# Interface mutations in a nanobody designed against PotA

The target is the ABC transporter domain of PotA, the spermidine/putrescine import ATP-binding protein of *Pseudomonas aeruginosa*.

Target sequence: LEIRNVTRRFGDFTAVDNVSLTINTGEFFTLLGPSGCGKTTLLRMLAGFDQPDSGEIRLNGQDLAGVEPEKRPVHTVFQSYALFPHMSVAQNIAFPLKMAGVAKSEIDARVEQALKDVRLADKGGRMPTQLSGGQRQRVAIARALVNRPRLLLLDEPLSALDAKLREEMQIELINLQKDVGITFVYVTHDQGEALALSHRIAVMNQGRVEQLDAPETIYSFPRSRFVADFI

Starting nanobody, numbered sequentially: QVQLQESGGGLVQAGGSLRLSCAASGTIYSLAYSGWYRQAPGKEREFVATIERNGKIKYADSVKGRFTISRDNAKNTVYLQMNSLKPEDTAVYYCAVVFPGDLTNIYWGQGTQVTVSS

Here is the predicted structure of the unmutated complex.
Amino acid sequence: LEIRNVTRRFGDFTAVDNVSLTINTGEFFTLLGPSGCGKTTLLRMLAGFDQPDSGEIRLNGQDLAGVEPEKRPVHTVFQSYALFPHMSVAQNIAFPLKMAGVAKSEIDARVEQALKDVRLADKGGRMPTQLSGGQRQRVAIARALVNRPRLLLLDEPLSALDAKLREEMQIELINLQKDVGITFVYVTHDQGEALALSHRIAVMNQGRVEQLDAPETIYSFPRSRFVADFI
Amino acid sequence: QVQLQESGGGLVQAGGSLRLSCAASGTIYSLAYSGWYRQAPGKEREFVATIERNGKIKYADSVKGRFTISRDNAKNTVYLQMNSLKPEDTAVYYCAVVFPGDLTNIYWGQGTQVTVSS
């Protein structure tokens, strides 16, 4: 995934200001910054819900310009890991394929594989009330992965959880990314999440990247006063 | 940013009627799937009624014949007409929607209280 000199303006406000980033395949990559720093705007442009005013976004060498959100190999998890309570685990994972009109036999095969990918292979018949919070999280992720995206975008997915549950879900999310091996782009304002979860962190401020490094380097060798104060 | 606004809840006597509305804003996409769910105090959220883009409708057994789901695609609004209300229908009612451009995410409303007195 390559973000090349991307700018996004809303009137006189520049939400993303000439940002360039390269995100590696299989990486847990985090956009970290305060509210209004541009991280959510950048994520929306990756998903196709917004378009850059200038610059380009390329995935595996393919320019995403003009590619509708539903055609991109990119899926987003925005909120809590809510499941349809009247659908089984398998039915919840199958839902996006069913709405897209995929044949029943192909749906069953893809759901089976998605369950294996999130280590819930024997749980497809369970109802959401029979699952732990971590298992519900894995089902929601499997639903986002069932169409085999090249990227999973997570927009502050833990922000609605209390601190105790948040820490538990961080561990689950780390393990899940390792198990599925798909590139994650994680957006948060919480430095603890970023330091715990990420292979690399881009610290953003006022629409720009202040520093991009591994968590230990960000913590030990901040490149600016802003990064030092924010961390 | 997608926003859902539920309305139409309130207090009603048993046997009465209410009509709930859920309007989706902040998007140009029509509704691919929408429905109503409810949660009584101390209970899990349960299915009430759903309507798919193709018009396929499902109801929970407990509300069949009393509740009717409908939609207005021009307004991106889904409705729940609730007739012959019972005290057992008392709950917070939530709207849930899915958009064609974002089939993996379920958008939930904040909920509207329905209270049915005997």

All structures and binding outcomes here are computed predictions, not measurements.

## 1. Y33R

Binder Y33, in CDR1, rests against target F84, F95 and M99. Introducing Y33R greatly decreases predicted affinity relative to the starting baseline. No reliable complex emerges, probably because a charged side chain suits this hydrophobic patch poorly.

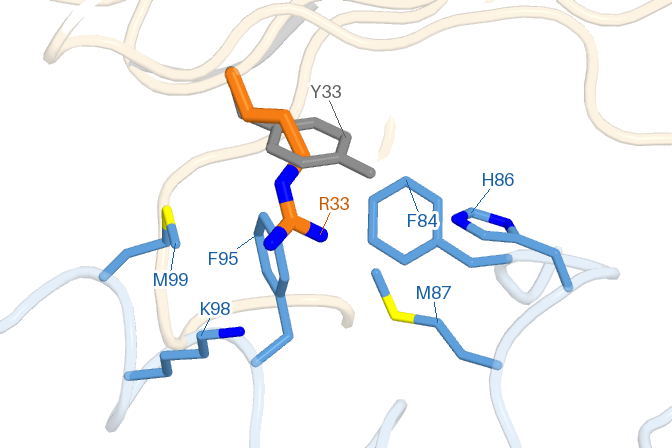
Y33R overlaid on the baseline pose near target F84, F95 and M99, with the old side chain gray, the new orange and target residues blue. Throughout, dashed lines are the polar contacts of just the one model drawn; the text follows the consensus of the predictions, so the two can differ.

## 2. Y33V+L103F+T104S+N105D

Alongside Y33, this variant changes CDR3, where L103 touches target P96, M99 and A100, T104 touches target H75, P96 and A144, and N105 hydrogen-bonds to the target's T76 backbone. Relative to the baseline, the combination seems to strongly disfavor complex formation. Lost packing may contribute, but no mutation is isolated.

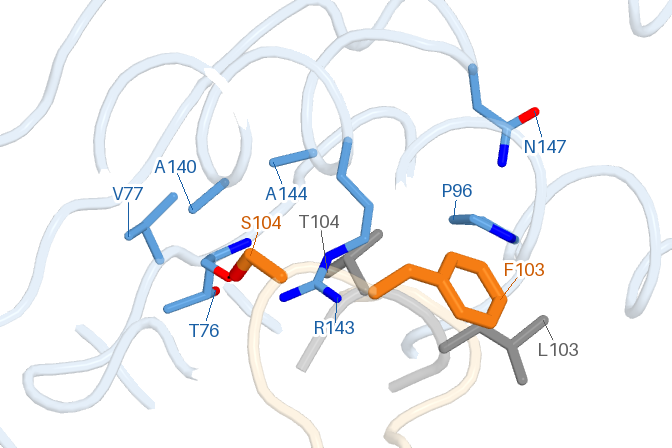
T104S and L103F near target P96, R143 and A144.

## 3. Y33V+G101D+L103F+T104I

Binder Y33, L103 and T104 cover largely nonpolar surface, while G101 only grazes target F49, P69 and E70. For this variant, we would expect much weaker binding than the baseline's. Without a dependable pose, the cause remains unassigned.

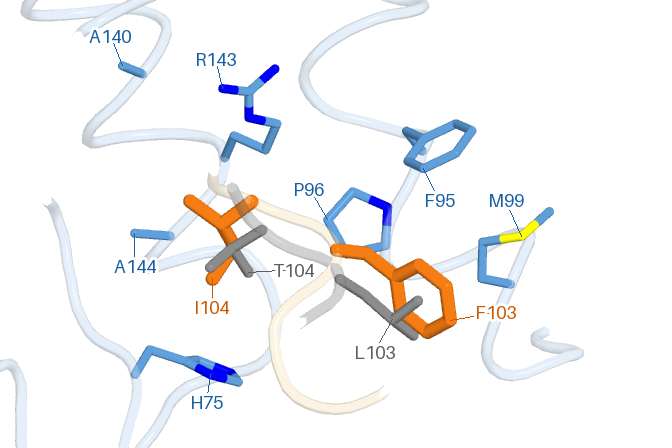
T104I and L103F near target H75, P96 and M99.

## 4. Y33F+G101N+D102E+L103I

Binder D102, which touches target F49, changes together with Y33, G101 and L103. These mutations spare predicted affinity, and the baseline stays.

Binder F33 meets target F84, M87 and F95, I103 keeps target P96 and M99, E102 keeps target F49, and N101 reaches target P69. Binder Y29 and Y37 gain hydrogen bonds to target E68 and H86, respectively, perhaps offsetting the loss of N105's bond. The hydroxyl at position 33 appears dispensable here.

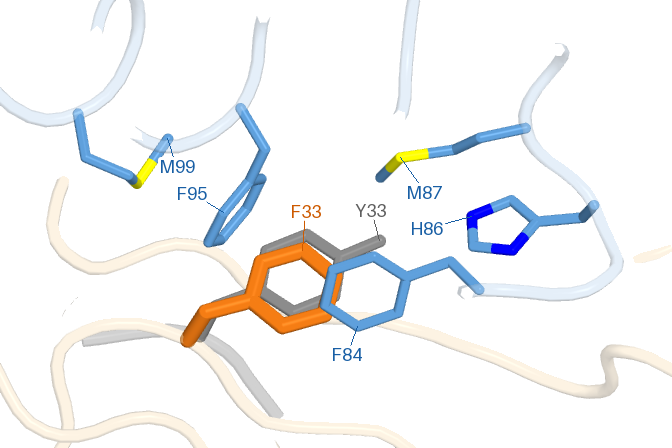
Y33F near target F84, M87 and F95.

## 5. Y29W+Y33W+L103M+Y107F

Binder Y29 brushes target P69 and E70, Y33 and L103 share target M99, and Y107 lies against target F78. Introducing these mutations decreases predicted affinity. The pose becomes uncertain; tryptophan may be too bulky at 29 or 33, although the effects cannot be separated.

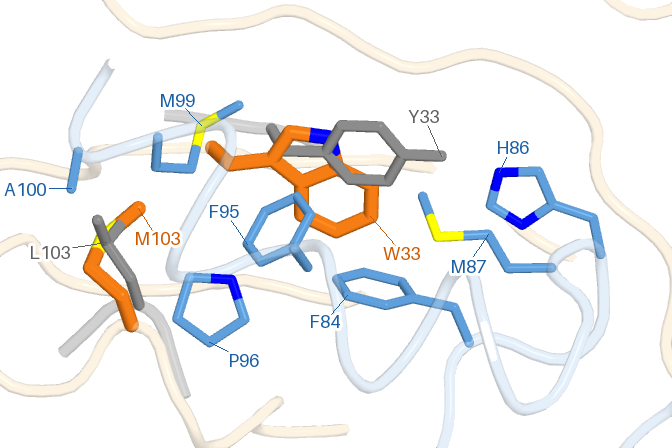
Y33W and L103M near target F84, F95 and M99.

## 6. Y29F

This mutation removes the hydroxyl from binder Y29, on the fringe of target P69 and E70. It seems to leave complex formation essentially unaffected and is not kept. Binder F29 settles against target P69, apparently to little benefit.

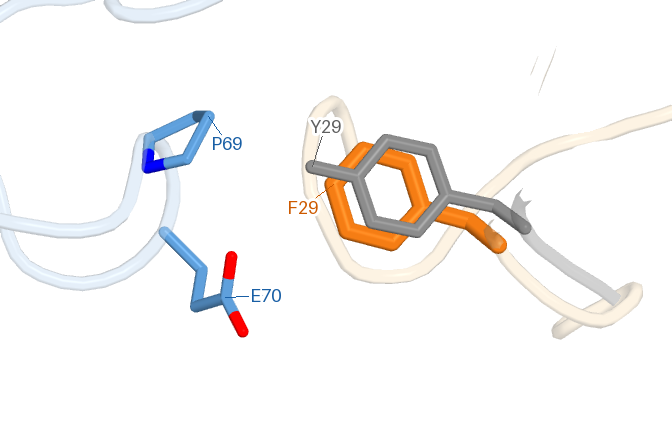
Y29F beside target P69 and E70.

## 7. D102V+N105D

Binder D102 contacts target F49, while N105 engages target T76 and F78. We would expect weaker binding than the baseline's. No convincing pose results. Aspartate cannot donate a hydrogen bond to a backbone carbonyl as asparagine can, which may matter, though D102V could also be responsible.

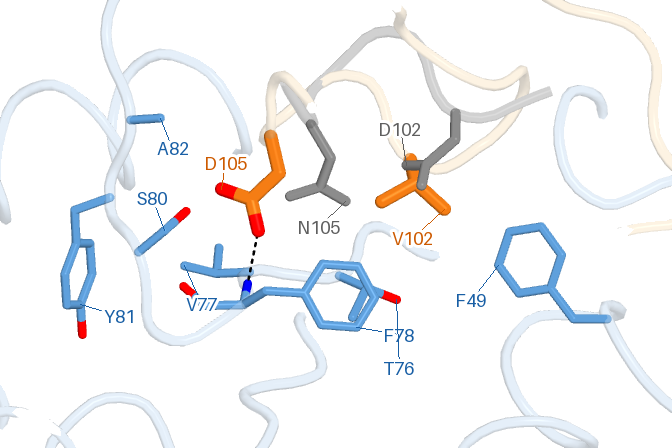
N105D and D102V near target F49, T76 and F78.

## 8. E52L

Binder E52, in CDR2, makes only glancing contact with target K98 and M99. The E52L mutation compromises predicted affinity and leaves the pose unresolved. Direct contacts hardly explain this, although longer-range attraction to target K98 may be lost.

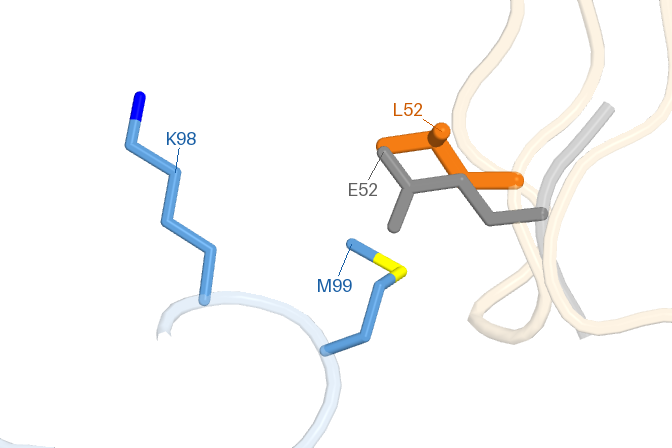
E52L beside target K98 and M99.

## 9. Y29S

Serine replaces binder Y29, whose ring skims target P69 and E70. Introducing Y29S increases predicted affinity, and this variant becomes the baseline. S29 makes no persistent target contact, so new packing does not explain the gain. Since phenylalanine is neutral here, removing the ring may ease the fit of neighboring loops.

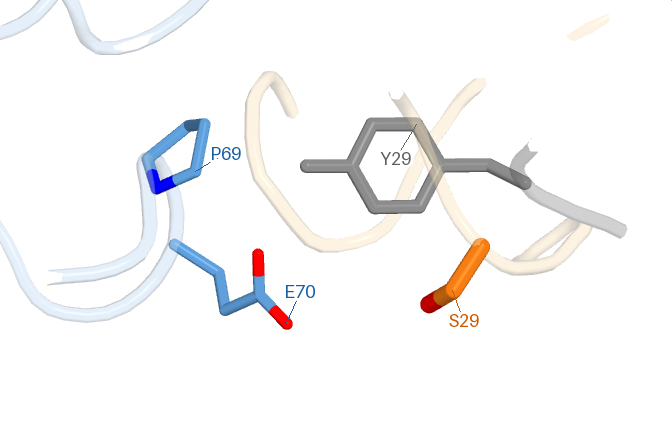
Y29S beside target P69 and E70.

## 10. G101Y+T104E+I106Y+Y107I

In CDR3, G101 borders target P69 and E70, T104 nestles among target H75, P96, R143 and A144, I106 meets target L83, F84 and R143, and Y107 meets target F78. Relative to the new baseline, these mutations seem to strongly disfavor complex formation. No reliable pose remains; burying a charge at 104 and crowding at 106 are both plausible causes.

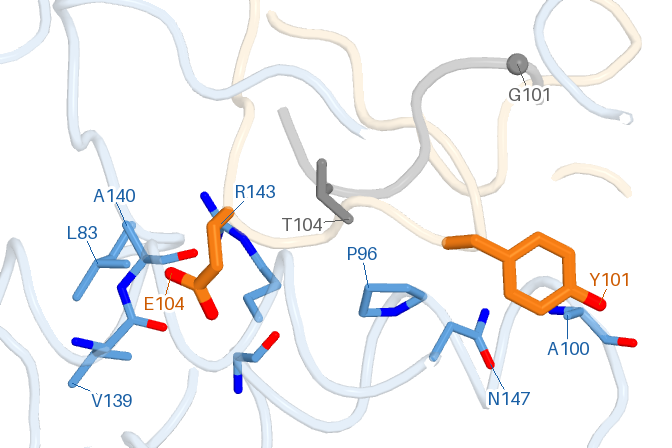
T104E and G101Y overlaid on the baseline pose near target P96, A140 and R143.

## 11. S30G+K56D+T104I+Y107W

Binder S30 has no lasting target contact, K56 sits near the like-charged target K98, T104 faces target H75, P96 and A144, and Y107 touches target F78. We would expect stronger binding than the baseline's, and all four mutations are carried forward.

Binder I104 keeps those neighbors and the backbone hydrogen bond to target R143, W107 stays on target F78, and neither G30 nor D56 holds a contact. Binder I106 gains target A82, while Y33 loses target M99 and D102 loses target F49. Reduced repulsion and greater hydrophobic burial may both help. T104I also occurs in variant 3, so it does not guarantee improvement.

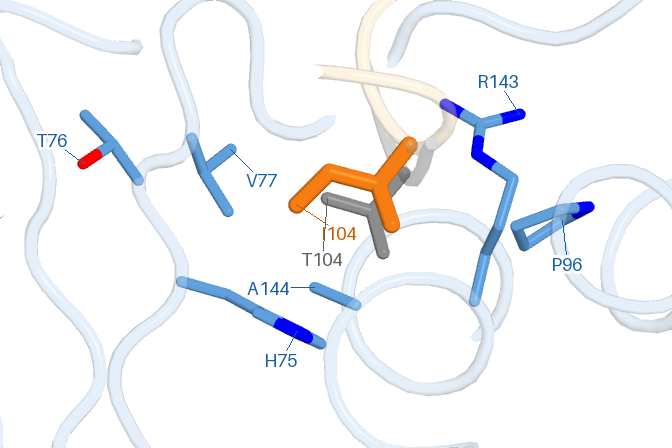
T104I among target H75, P96, R143 and A144.

## 12. Y33R+V98L

Binder Y33 and V98 both lean on target F95, with Y33 also reaching target F84. These mutations severely compromise predicted affinity. No credible complex forms, echoing Y33R alone, so little can be inferred about V98L.

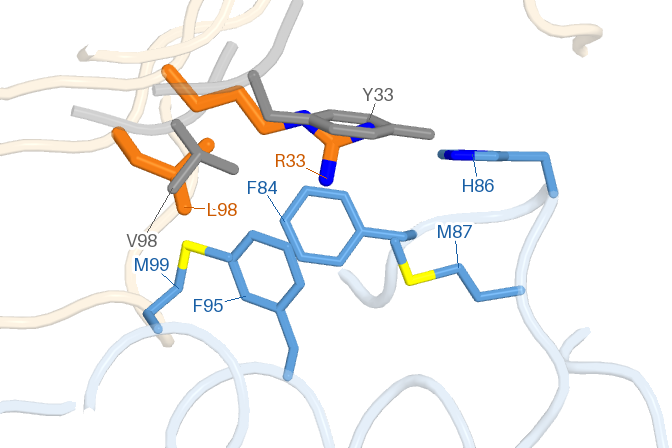
Y33R and V98L near target F84 and F95.

## 13. L103D+N105S

Binder L103 covers target P96 and M99, and N105 now hydrogen-bonds to the backbone of target T76 and F78. Introducing this pair sharply decreases predicted affinity. The pose is undefined; aspartate probably resists burial, and serine may be too short to preserve the bonds.

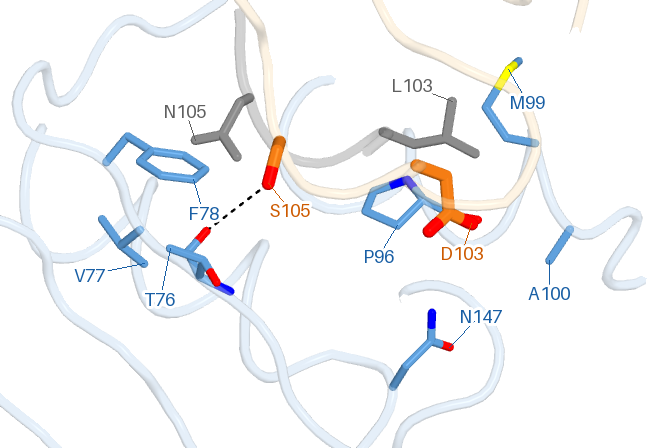
L103D and N105S near target T76, F78, P96 and M99.

## 14. Y33N+N105R

Binder Y33 lies on target F84 and F95, while N105 holds the target backbone. Relative to the baseline, this pair seems to strongly disfavor complex formation. With no trustworthy pose, either lost aromatic packing or arginine's bulk could be responsible.

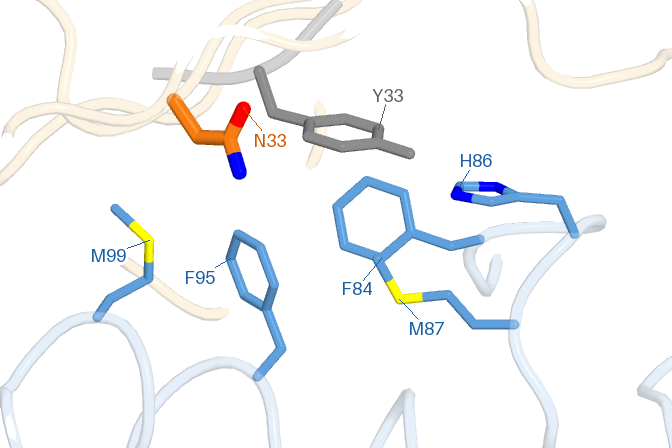
Y33N near target F84, F95 and M99.

## 15. Y33H+D102G+I104N+I106L

Binder Y33, I104 and I106 supply hydrophobic packing around target F84, F95 and P96, whereas D102 now merely grazes target T76 and F78. We would expect far weaker binding than the baseline's. The complex is poorly defined, possibly because positions 33 and 104 become more polar.

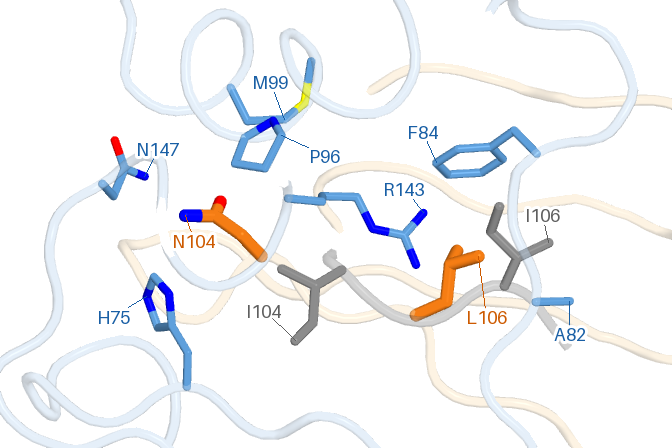
I104N and I106L near target H75, F84, P96 and R143.

## 16. P100A+G101P

Neither P100 nor G101 in the binder's CDR3 touches the target consistently. These mutations boost predicted affinity and are kept. Binder P101 now rests on target E70, while A100 remains free of steady contact. Shifting the proline and removing a flexible glycine may preorganize the loop.

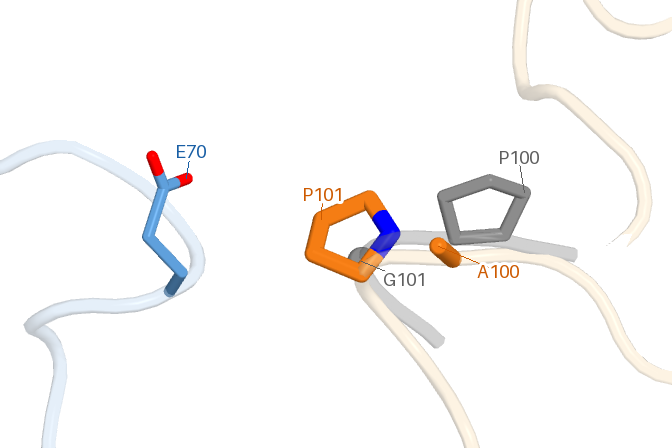
G101P and P100A near target E70.

## What the predictions favor

The best design carries Y29S+S30G+K56D+P100A+G101P+T104I+Y107W and is predicted to bind far better than the start, with a confidently modelled interface.

Final sequence: QVQLQESGGGLVQAGGSLRLSCAASGTISGLAYSGWYRQAPGKEREFVATIERNGDIKYADSVKGRFTISRDNAKNTVYLQMNSLKPEDTAVYYCAVVFAPDLINIWWGQGTQVTVSS

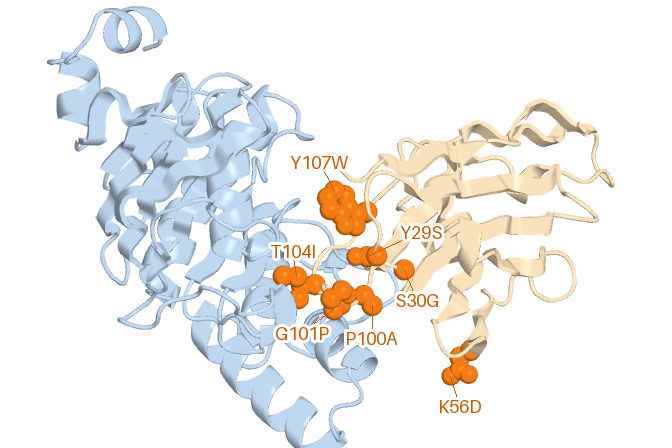
The final complex, with the target pale blue, the binder pale orange and side chains that differ from the start as orange spheres.

The predictions favor a largely hydrophobic interface. Binder position 33 suits tyrosine or phenylalanine against target F84 and F95, supported by binder V98. In CDR3, they favor leucine or isoleucine at 103, a β-branched residue at 104, asparagine at 105 for bonding to the target backbone, isoleucine at 106 and an aromatic ring at 107, although these preferences come from combined mutations. Framework Y37, F47 and W108 cover target P85 and H86, and framework E44 meets target T129, but alternatives there are untested.

At the binder's periphery, the predictions favor a small serine at 29, retention of E52 and possibly proline at 101 and loss of the positive charge at 56. They argue against arginine at 33 and, less directly, against strongly polar residues at 33, 103 or 104 and replacement of N105.